# Mutating a minibinder against a Halobacillus YwqH-like protein

The target is a YwqH-like family protein from Halobacillus, and the sequence used here may be just one domain of it.

Target sequence: MLIDLLSYYNRLQAQKQEELQRLREAERTLDGYREEFASQQKNCLRPELAPGTWAGQLTDEFENIRINGILTQYRSIDYKQFSNVLNIINNKINTLQLDLSFYEQRINSVRYEIANPDRQ

The site is mostly helical. One side is formed by the target's Arg22, Leu23, Ala26, Thr29, Leu30, Tyr33 and Phe37, and the other by Gln81, Phe82, Asn84, Val85, Ile88, Ile89 and Lys92, with Ile77 and Asp78 in a nearby loop. It is a largely hydrophobic strip with polar and charged groups along its margins.

The binder is a 72-residue miniprotein that meets this strip through its second and third helices and adjoining loops.

Starting binder: SEDEEKKEKLLKRLEKVYKEKKKELEKKVEKGEVSEFELIALDILYNFLKEPADSFSADDLEELIDAFDESF

Here is the predicted structure of the unmutated complex.
Amino acid sequence: MLIDLLSYYNRLQAQKQEELQRLREAERTLDGYREEFASQQKNCLRPELAPGTWAGQLTDEFENIRINGILTQYRSIDYKQFSNVLNIINNKINTLQLDLSFYEQRINSVRYEIANPDRQ
Amino acid sequence: SEDEEKKEKLLKRLEKVYKEKKKELEKKVEKGEVSEFELIALDILYNFLKEPADSFSADDLEELIDAFDESF
């Protein structure tokens, strides 16, 4: 019956909305951890010796090598480990949004048929 | 529930993978083969996957654990 079908789609819609809320909360949590990780990397980039002395000139070139190495490792890890997990979460969010759009269309169609039974 | 039993098994798998990867990474860090930042990322992602298990279906959790295993 159309009433039973409407109830079915309403339950599915509510379930998908709850799942979407949970995944968005997980996404925000993981983004917060990525910001903390970036803050730890920023602390490692601080200079350790005074620039501009002759020992400081040798240390400056050593610091450039260290800084570039740290940035390369950070970007590789951020891209490889964090981005892969976030991409999976984002793909799930996108799928849920498509499901919700489909259920909204179905609900509207069933409501129209209930309101207009003579058009069968 | 069957979903909760699957999640319990997946969390045990996650802990096993974490312990194995941590041991391997610690050795590689001592040899200078990988950055200590990789250990930090391992810990962060493990705690993320372990704590909000209620945020994921069992199938989603399995996919995320597979990605975790493959990333390290």
């Amino acid at each position: 019956m159309l009433i039973d079908l409407l109830s079915y789609y309403n339950r599915l819609q509510a379930q998908k909305q709850e799942e979407l809320q949970r995944l968005r909360e997980a996404e925000r949590t993981l983004d917060g951890y990525r910001e903390e990780f970036a803050s730890q990397q920023k602390n490692c980039l601080r200079p350790e010796l005074a620039p501009g002395t002759w020992a400081g000139q040798l240390t400056d070139e050593f610091e450039n090598i260290r800084i570039n190495g740290i940035l390369t490792q950070y970007r590789s890890i951020d891209y490889k480990q964090f981005s892969n997990v976030l991409n999976i979460i984002n793909n799930k969010i996108n799928t849920l949004q498509l499901d919700l759009s489909f259920y909204e269309q179905r609900i509207n169609s069933v409501r129209y048929e209930i309101a207009n039974p003579d058009r069968q | 529930s069957e979903d909760e039993e699957k999640k319990e098994k997946l969390l045990k798998r996650l802990e096993k993978v974490y312990k194995e990867k941590k041991k391997e990474l610690e050795k590689k860090v001592e040899k200078g083969e990988v950055s200590e930042f990789e250990l930090i990322a391992l810990d962060i992602l493990y705690n993320f996957l372990k704590e909000p298990a209620d945020s994921f279906s069992a199938d989603d959790l399995e996919e995320l654990i597979d990605a975790f295993d493959e990333s390290f």

Nothing here has been assayed: all structures and effects on binding are model predictions. Each mutant carries one mutation and is compared with the parent sequence, meaning the best design up to that point.

## Ser57 to Val

With the parent sequence as the baseline, Ser57 to Val raises predicted affinity for the target. The binder's Ser57 lies in a loop and has no lasting contact with the target, while valine just grazes the target's Glu19. So faint a contact does not explain the gain. A β-branched side chain might steady the loop, which also holds the binder's Phe56, but that is a guess. Val57 is carried forward.

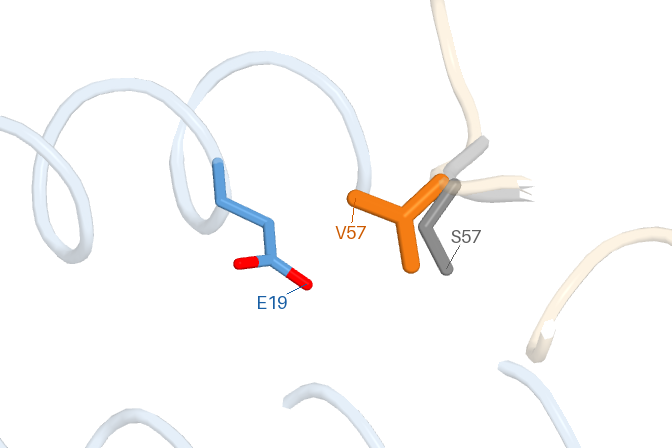
Ser57 to Val beside the target's Glu19, with the old side chain in gray, the new one in orange and target residues in blue. Each close-up shows one of several predicted models, with close polar atoms joined by dashes; the text counts only contacts that most of the models share.

## Phe48 to Ala

In terms of binding the target, Phe48 to Ala is expected to make the binder inferior to the parent sequence. Phe48 projects from the binder's second helix and nestles among the target's Ala26, Thr29, Leu30, Tyr33 and Ile89, bridging both sides of the site. With alanine there, the model cannot place the binder reliably. A methyl group presumably leaves most of the ring's space empty. Phe48 stays.

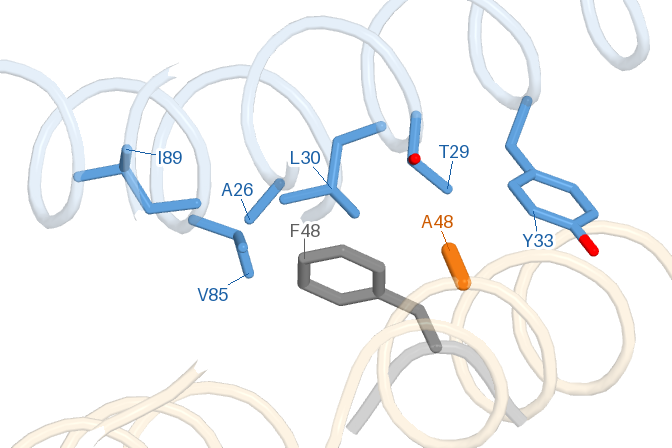
Phe48 to Ala, shown with the target's Ala26, Thr29, Leu30, Tyr33, Val85 and Ile89.

## Phe56 to Lys

In the Phe56 to Lys mutant, the modelled interaction with the target is greatly weakened. From its loop in the binder, Phe56 rests against the target's Leu23, Ala26 and Ile89, all of them nonpolar. The lysine mutant has no trustworthy bound arrangement, so its contacts cannot be read. The likely problem is that a flat, greasy ring gives way to a flexible chain whose charge is costly to bury. Phe56 is kept.

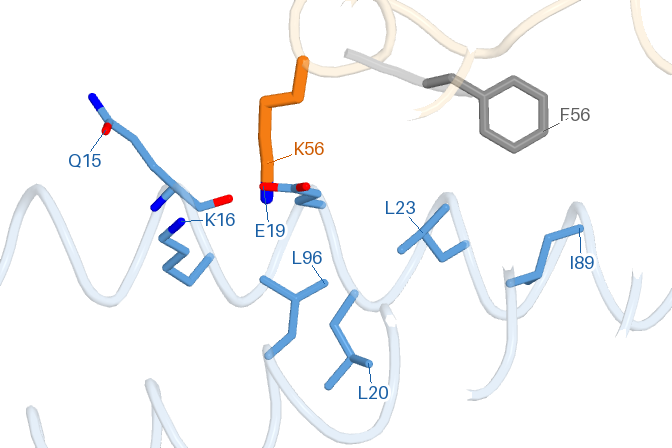
Phe56 to Lys, with the mutant laid onto the parent's pose near target residues including Glu19, Leu20, Leu23 and Ile89.

## Leu45 to Phe

Predicted affinity for Leu45 to Phe is compromised. Leu45, on the binder's second helix, touches the target's Gln81, Phe82 and Val85. Phenylalanine keeps these and also reaches Leu30, but other parts of the binder lose ground: Ala41 leaves the target's Phe82, Phe48 leaves Thr29, and Ser71 drops a hydrogen bond to the backbone of Lys80. The ring may be too bulky for this spot and nudge its neighbors out of place. Leucine remains.

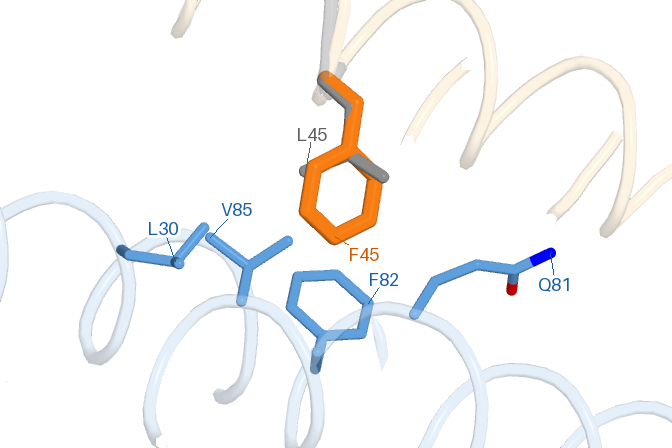
Leu45 to Phe among the target's Leu30, Gln81, Phe82 and Val85.

## Ala41 to Lys

Ala41 to Lys comes out far stronger than the parent sequence in predicted binding. Alanine, on the binder's second helix, touches only the target's Phe82. Lysine lies along the target's Phe37, Gln81 and Phe82, and hydrogen bonds to both Gln81 and the backbone of Asp78. This position seems to suit both parts of lysine, offering aromatic rings for its hydrocarbon stem and oxygen acceptors for its amino tip.

The surroundings adjust too. The binder's own Phe37 trades the target's Ile70 for Ile77, and the binder's Ser71 gains a hydrogen bond to Asn84 while losing the one to the Lys80 backbone. Lys41 joins Val57 in the parent sequence.

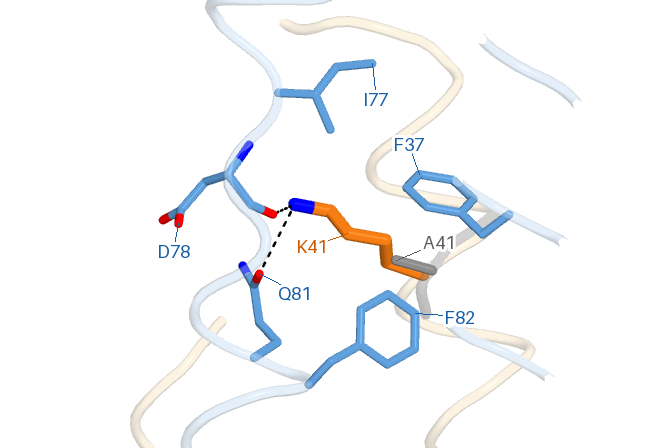
Ala41 to Lys with the target's Phe37, Ile77, Asp78, Gln81 and Phe82.

## Pro52 to Gln

Putting Pro52 to Gln on the binder sends computed binding up relative to the parent sequence. Pro52 sits late in the binder's second helix and makes no consistent target contact. Glutamine brushes the target's Ala26 and Thr29, and the binder's Ser55 now settles against Arg22.

Proline has no backbone NH to donate to a helical hydrogen bond, so replacing it may let this stretch sit better against the target. That could matter more than glutamine's own light contacts. Gln52 is carried forward with Lys41 and Val57.

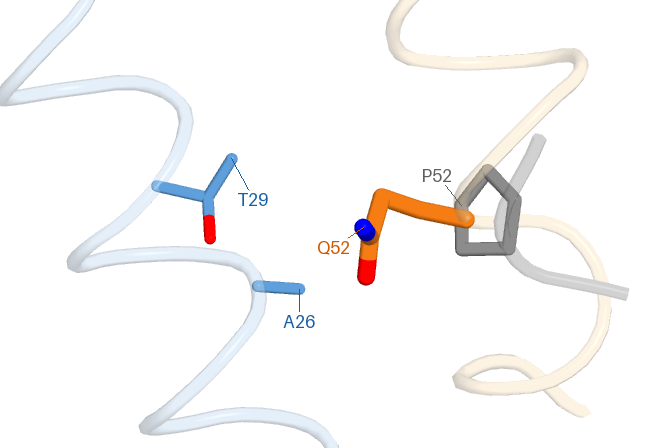
Pro52 to Gln next to the target's Ala26 and Thr29.

## Glu36 to Leu

Measured against the parent sequence in the model, Glu36 to Leu keeps affinity at baseline. The binder's Glu36 is near the beginning of the second helix, and neither it nor leucine engages the target. A salt bridge appears between the binder's Lys41 and the target's Asp78, with no evident benefit. A hydrophobic side chain presumably earns nothing when it has no surface to cover. The mutation is not kept.

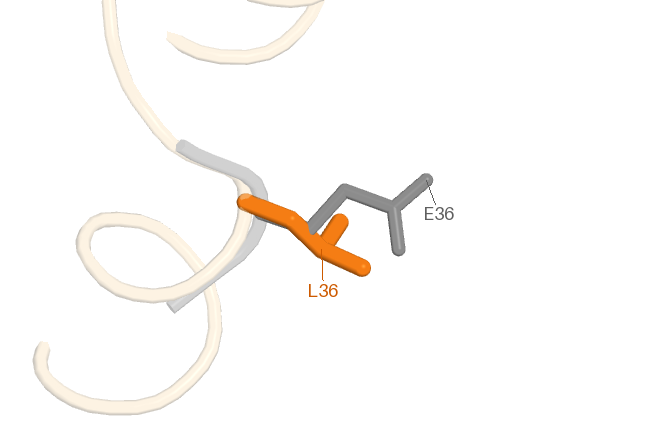
Glu36 to Leu, with no target residue close enough to be drawn.

## Leu45 to Val

Leu45 to Val is expected to leave the binder on par with the parent sequence. In the current parent, Leu45 meets the target's Leu30, Gln81, Phe82 and Val85, whereas the shorter valine reaches only Phe82. The binder's Glu38 also loses a hydrogen bond to Gln81, and its Phe37 picks up the target's Cys44.

Together with the phenylalanine mutant, this suggests that position 45 tolerates a smaller side chain more readily than a larger one. With nothing gained, Leu45 stays.

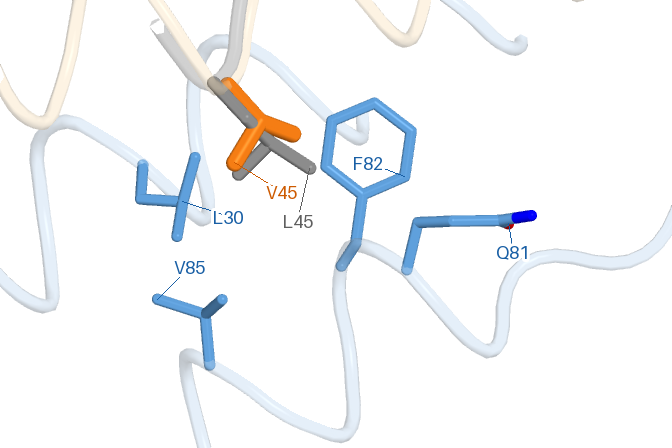
Leu45 to Val among the target's Leu30, Gln81, Phe82 and Val85.

## Ile44 to Met

In the Ile44 to Met mutant, the predicted interaction is preserved. Ile44, on the binder's second helix, leans into an aromatic cluster made of the target's Tyr33, Phe37 and Phe82. Methionine holds all of these and extends to the target's Glu36.

Elsewhere, the binder's Phe37 gains Cys44 and Gln52 sits closer to Thr29, while Leu45 lets go of Leu30 and Val85 and Glu38 loses its bond to Gln81. Either hydrophobic side chain appears to serve the cluster, and the other shifts may cancel out. Ile44 is retained.

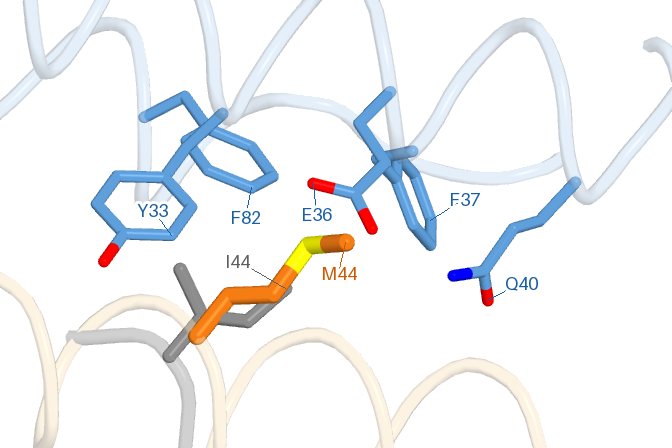
Ile44 to Met with the target's Tyr33, Glu36, Phe37, Gln40 and Phe82.

## Phe48 to Val

For Phe48 to Val, modelled affinity is reduced. Valine still touches the target's Leu30 and Tyr33, but falls short of Ala26, Thr29 and Ile89, which the binder's ring reaches. As with alanine, being nonpolar does not seem sufficient: the side chain apparently needs to be large enough to span the pocket. The parent sequence keeps Phe48.

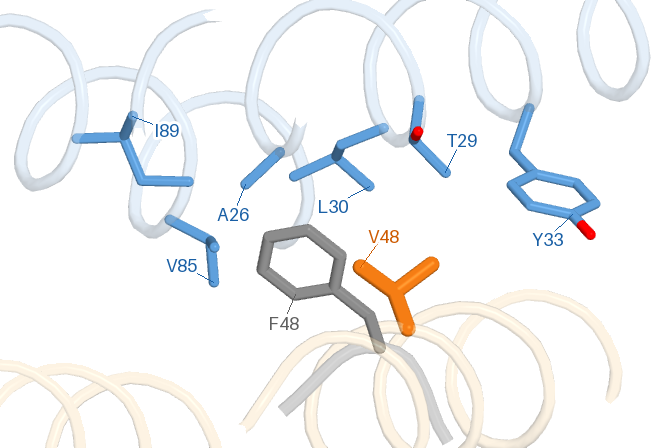
Phe48 to Val, shown with the target's Ala26, Thr29, Leu30, Tyr33, Val85 and Ile89.

## Phe48 to Glu

Phe48 to Glu is predicted to bind far more weakly than the parent sequence. Glutamate keeps contact with the target's Thr29 and Leu30 but gives up Ala26, Tyr33 and Ile89. The binder's Leu45 also loses Leu30, while its Phe37 gains the target's Phe62.

The penalty exceeds that of alanine or valine, probably because poor filling is now compounded by a carboxylate in a mostly nonpolar pocket, with no salt bridge to repay the loss of water. The mutation is discarded.

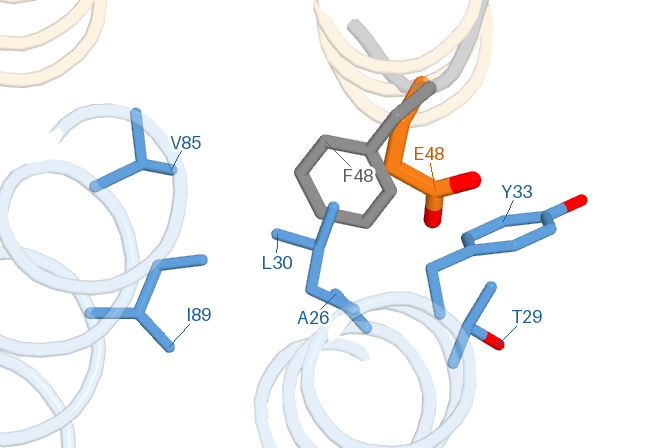
Phe48 to Glu, shown with the target's Ala26, Thr29, Leu30, Tyr33, Val85 and Ile89.

## Glu63 to Ile

With Glu63 to Ile on the binder, computed binding is flat relative to the parent sequence. Glu63, on the binder's third helix, lies against the target's Ile88 and forms a salt bridge with Lys92. Isoleucine keeps the Ile88 contact and gives up the bridge, and the binder's Asp60 ends up near the like charge of the target's Glu19.

Salt bridges at an exposed edge often contribute little, or a better hydrophobic match with Ile88 may offset the loss. Glu63 stays.

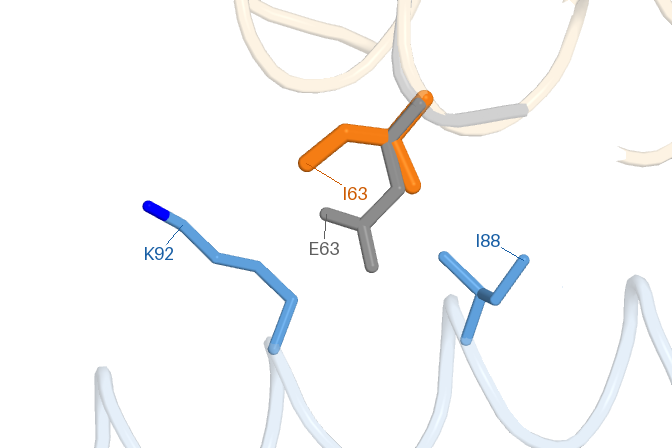
Glu63 to Ile beside the target's Ile88 and Lys92.

## Glu36 to Pro

Glu36 to Pro holds predicted affinity at the level of the parent sequence. Where the binder's glutamate has no regular partner, proline skims the target's Gln73, and the binder's Phe37 adds a contact with Cys44. Proline is usually easy to accommodate in the first turn of a helix, which may be why it is harmless here even though removing one at position 52 is favorable. It is not carried forward.

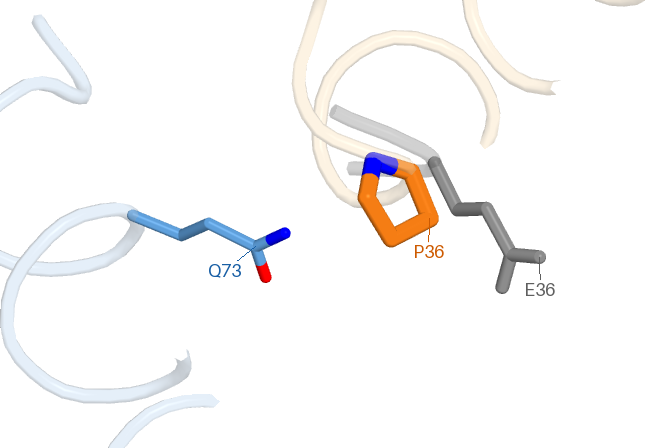
Glu36 to Pro near the target's Gln73.

## Phe48 to His

As far as binding goes, Phe48 to His is expected to leave the binder worse than the parent sequence. Histidine preserves the contacts with the target's Ala26, Thr29, Leu30 and Tyr33 and adds a hydrogen bond to the Ala26 backbone, but it misses Ile89. The binder's Gln52 also closes in on Ala26, and the backbone of its Asp54 bonds to Arg22.

These additions do not make up the difference. A smaller, more polar ring probably buries less favorably, and like every other replacement tried here it fails to reach Ile89. Phe48 stays in place.

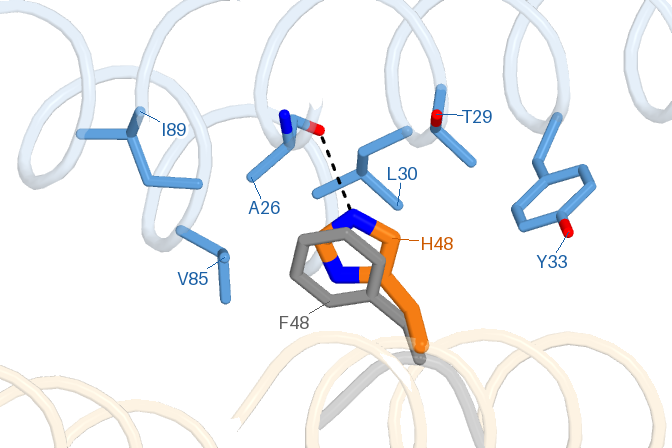
Phe48 to His, shown with the target's Ala26, Thr29, Leu30, Tyr33, Val85 and Ile89.

## Glu36 to Lys

In the Glu36 to Lys mutant, the modelled interaction is maintained. The charge at this binder position is reversed, yet lysine finds no more of a partner on the target than glutamate does. Since leucine and proline are also neutral, position 36 appears to lie outside the working interface. The parent sequence is unchanged.

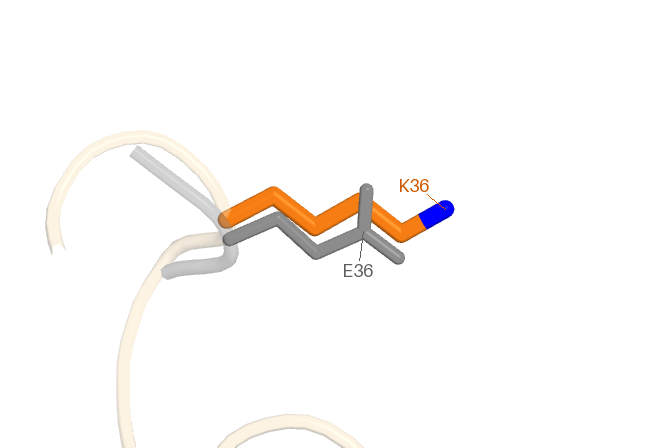
Glu36 to Lys, with no target residue near enough to be drawn.

## Ser71 to Met

Predicted affinity for Ser71 to Met is essentially unaltered. Ser71, at the end of the binder's third helix, touches the target's Gln81, bonds to it through the binder's backbone, and also hydrogen bonds to Asn84. Methionine replaces these bonds with packing along Gln81, Asn84 and Val85.

Meanwhile, the binder's Leu45 loses Leu30 and Val85, and Leu64 loses Val85 as well. Methionine seems to take over surface its neighbors were already covering, for no net benefit. Ser71 is kept.

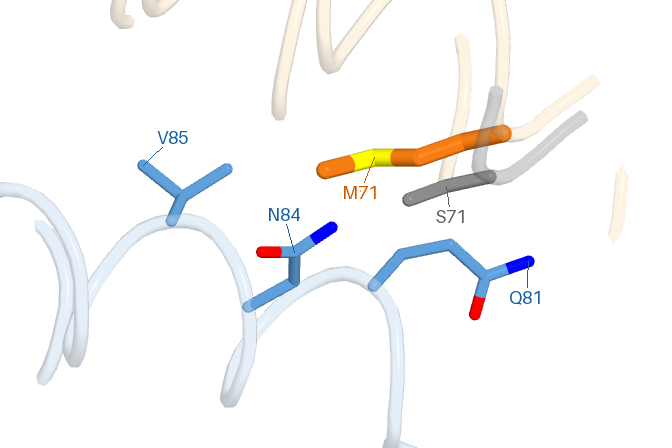
Ser71 to Met with the target's Gln81, Asn84 and Val85.

## Asp54 to Asn

Asp54 to Asn and the parent sequence are about equivalent in computed binding. At this position, late in the binder's second helix, both side chains make only glancing contact with the target's Arg22. Asparagine keeps the shape and removes the charge, so the flat result suggests that attraction between Asp54 and Arg22 counts for little. Asp54 remains.

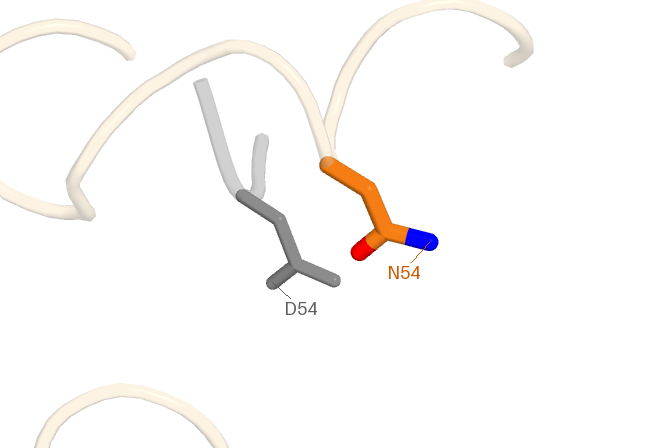
Asp54 to Asn, with no target residue close enough to be drawn.

## The resulting design

The best design overall combines Ala41 to Lys, Pro52 to Gln and Ser57 to Val. It is predicted to bind far better than the starting binder, and its interface is modelled with confidence.

Final binder: SEDEEKKEKLLKRLEKVYKEKKKELEKKVEKGEVSEFELIKLDILYNFLKEQADSFVADDLEELIDAFDESF

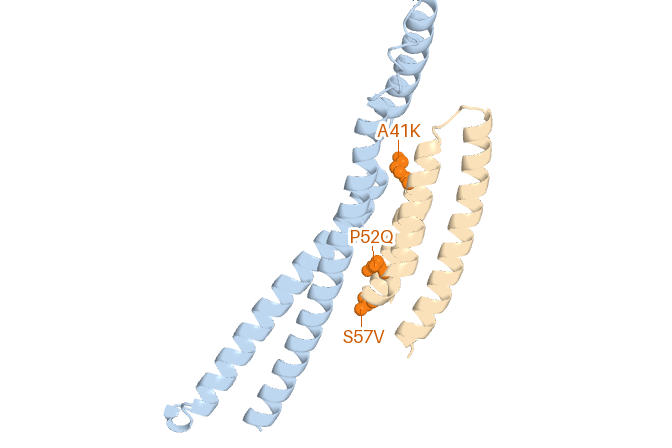
The whole final complex, with the target in pale blue, the binder in pale orange and the side chains that differ from the start as orange spheres.

## What this target wants from a binder

The predictions favor large hydrophobic rings at binder positions 48 and 56. Phe48 spans the pocket from the target's Ala26, Leu30 and Tyr33 across to Ile89, and Phe56 covers Leu23, Ala26 and Ile89. At position 41 they favor lysine, whose stem lies on the target's Phe37 and Phe82 while its tip bonds to Gln81 and the Asp78 backbone.

Between these anchors, aliphatic side chains do well in the model: isoleucine or methionine at 44, and leucine or valine at 45. The binder's Phe37, Ile40 and Leu64 extend the hydrophobic face, though they are not mutated here. Glutamine is preferred to proline at 52 and valine to serine at 57, possibly for the sake of the binder's own shape. Positions 36, 54, 63 and 71 are indifferent to the substitutions tried.

The changes to avoid, going by the predictions, are a smaller or more polar residue at 48, a bulky ring at 45, and above all a charge in place of either ring, as with glutamate at 48 or lysine at 56.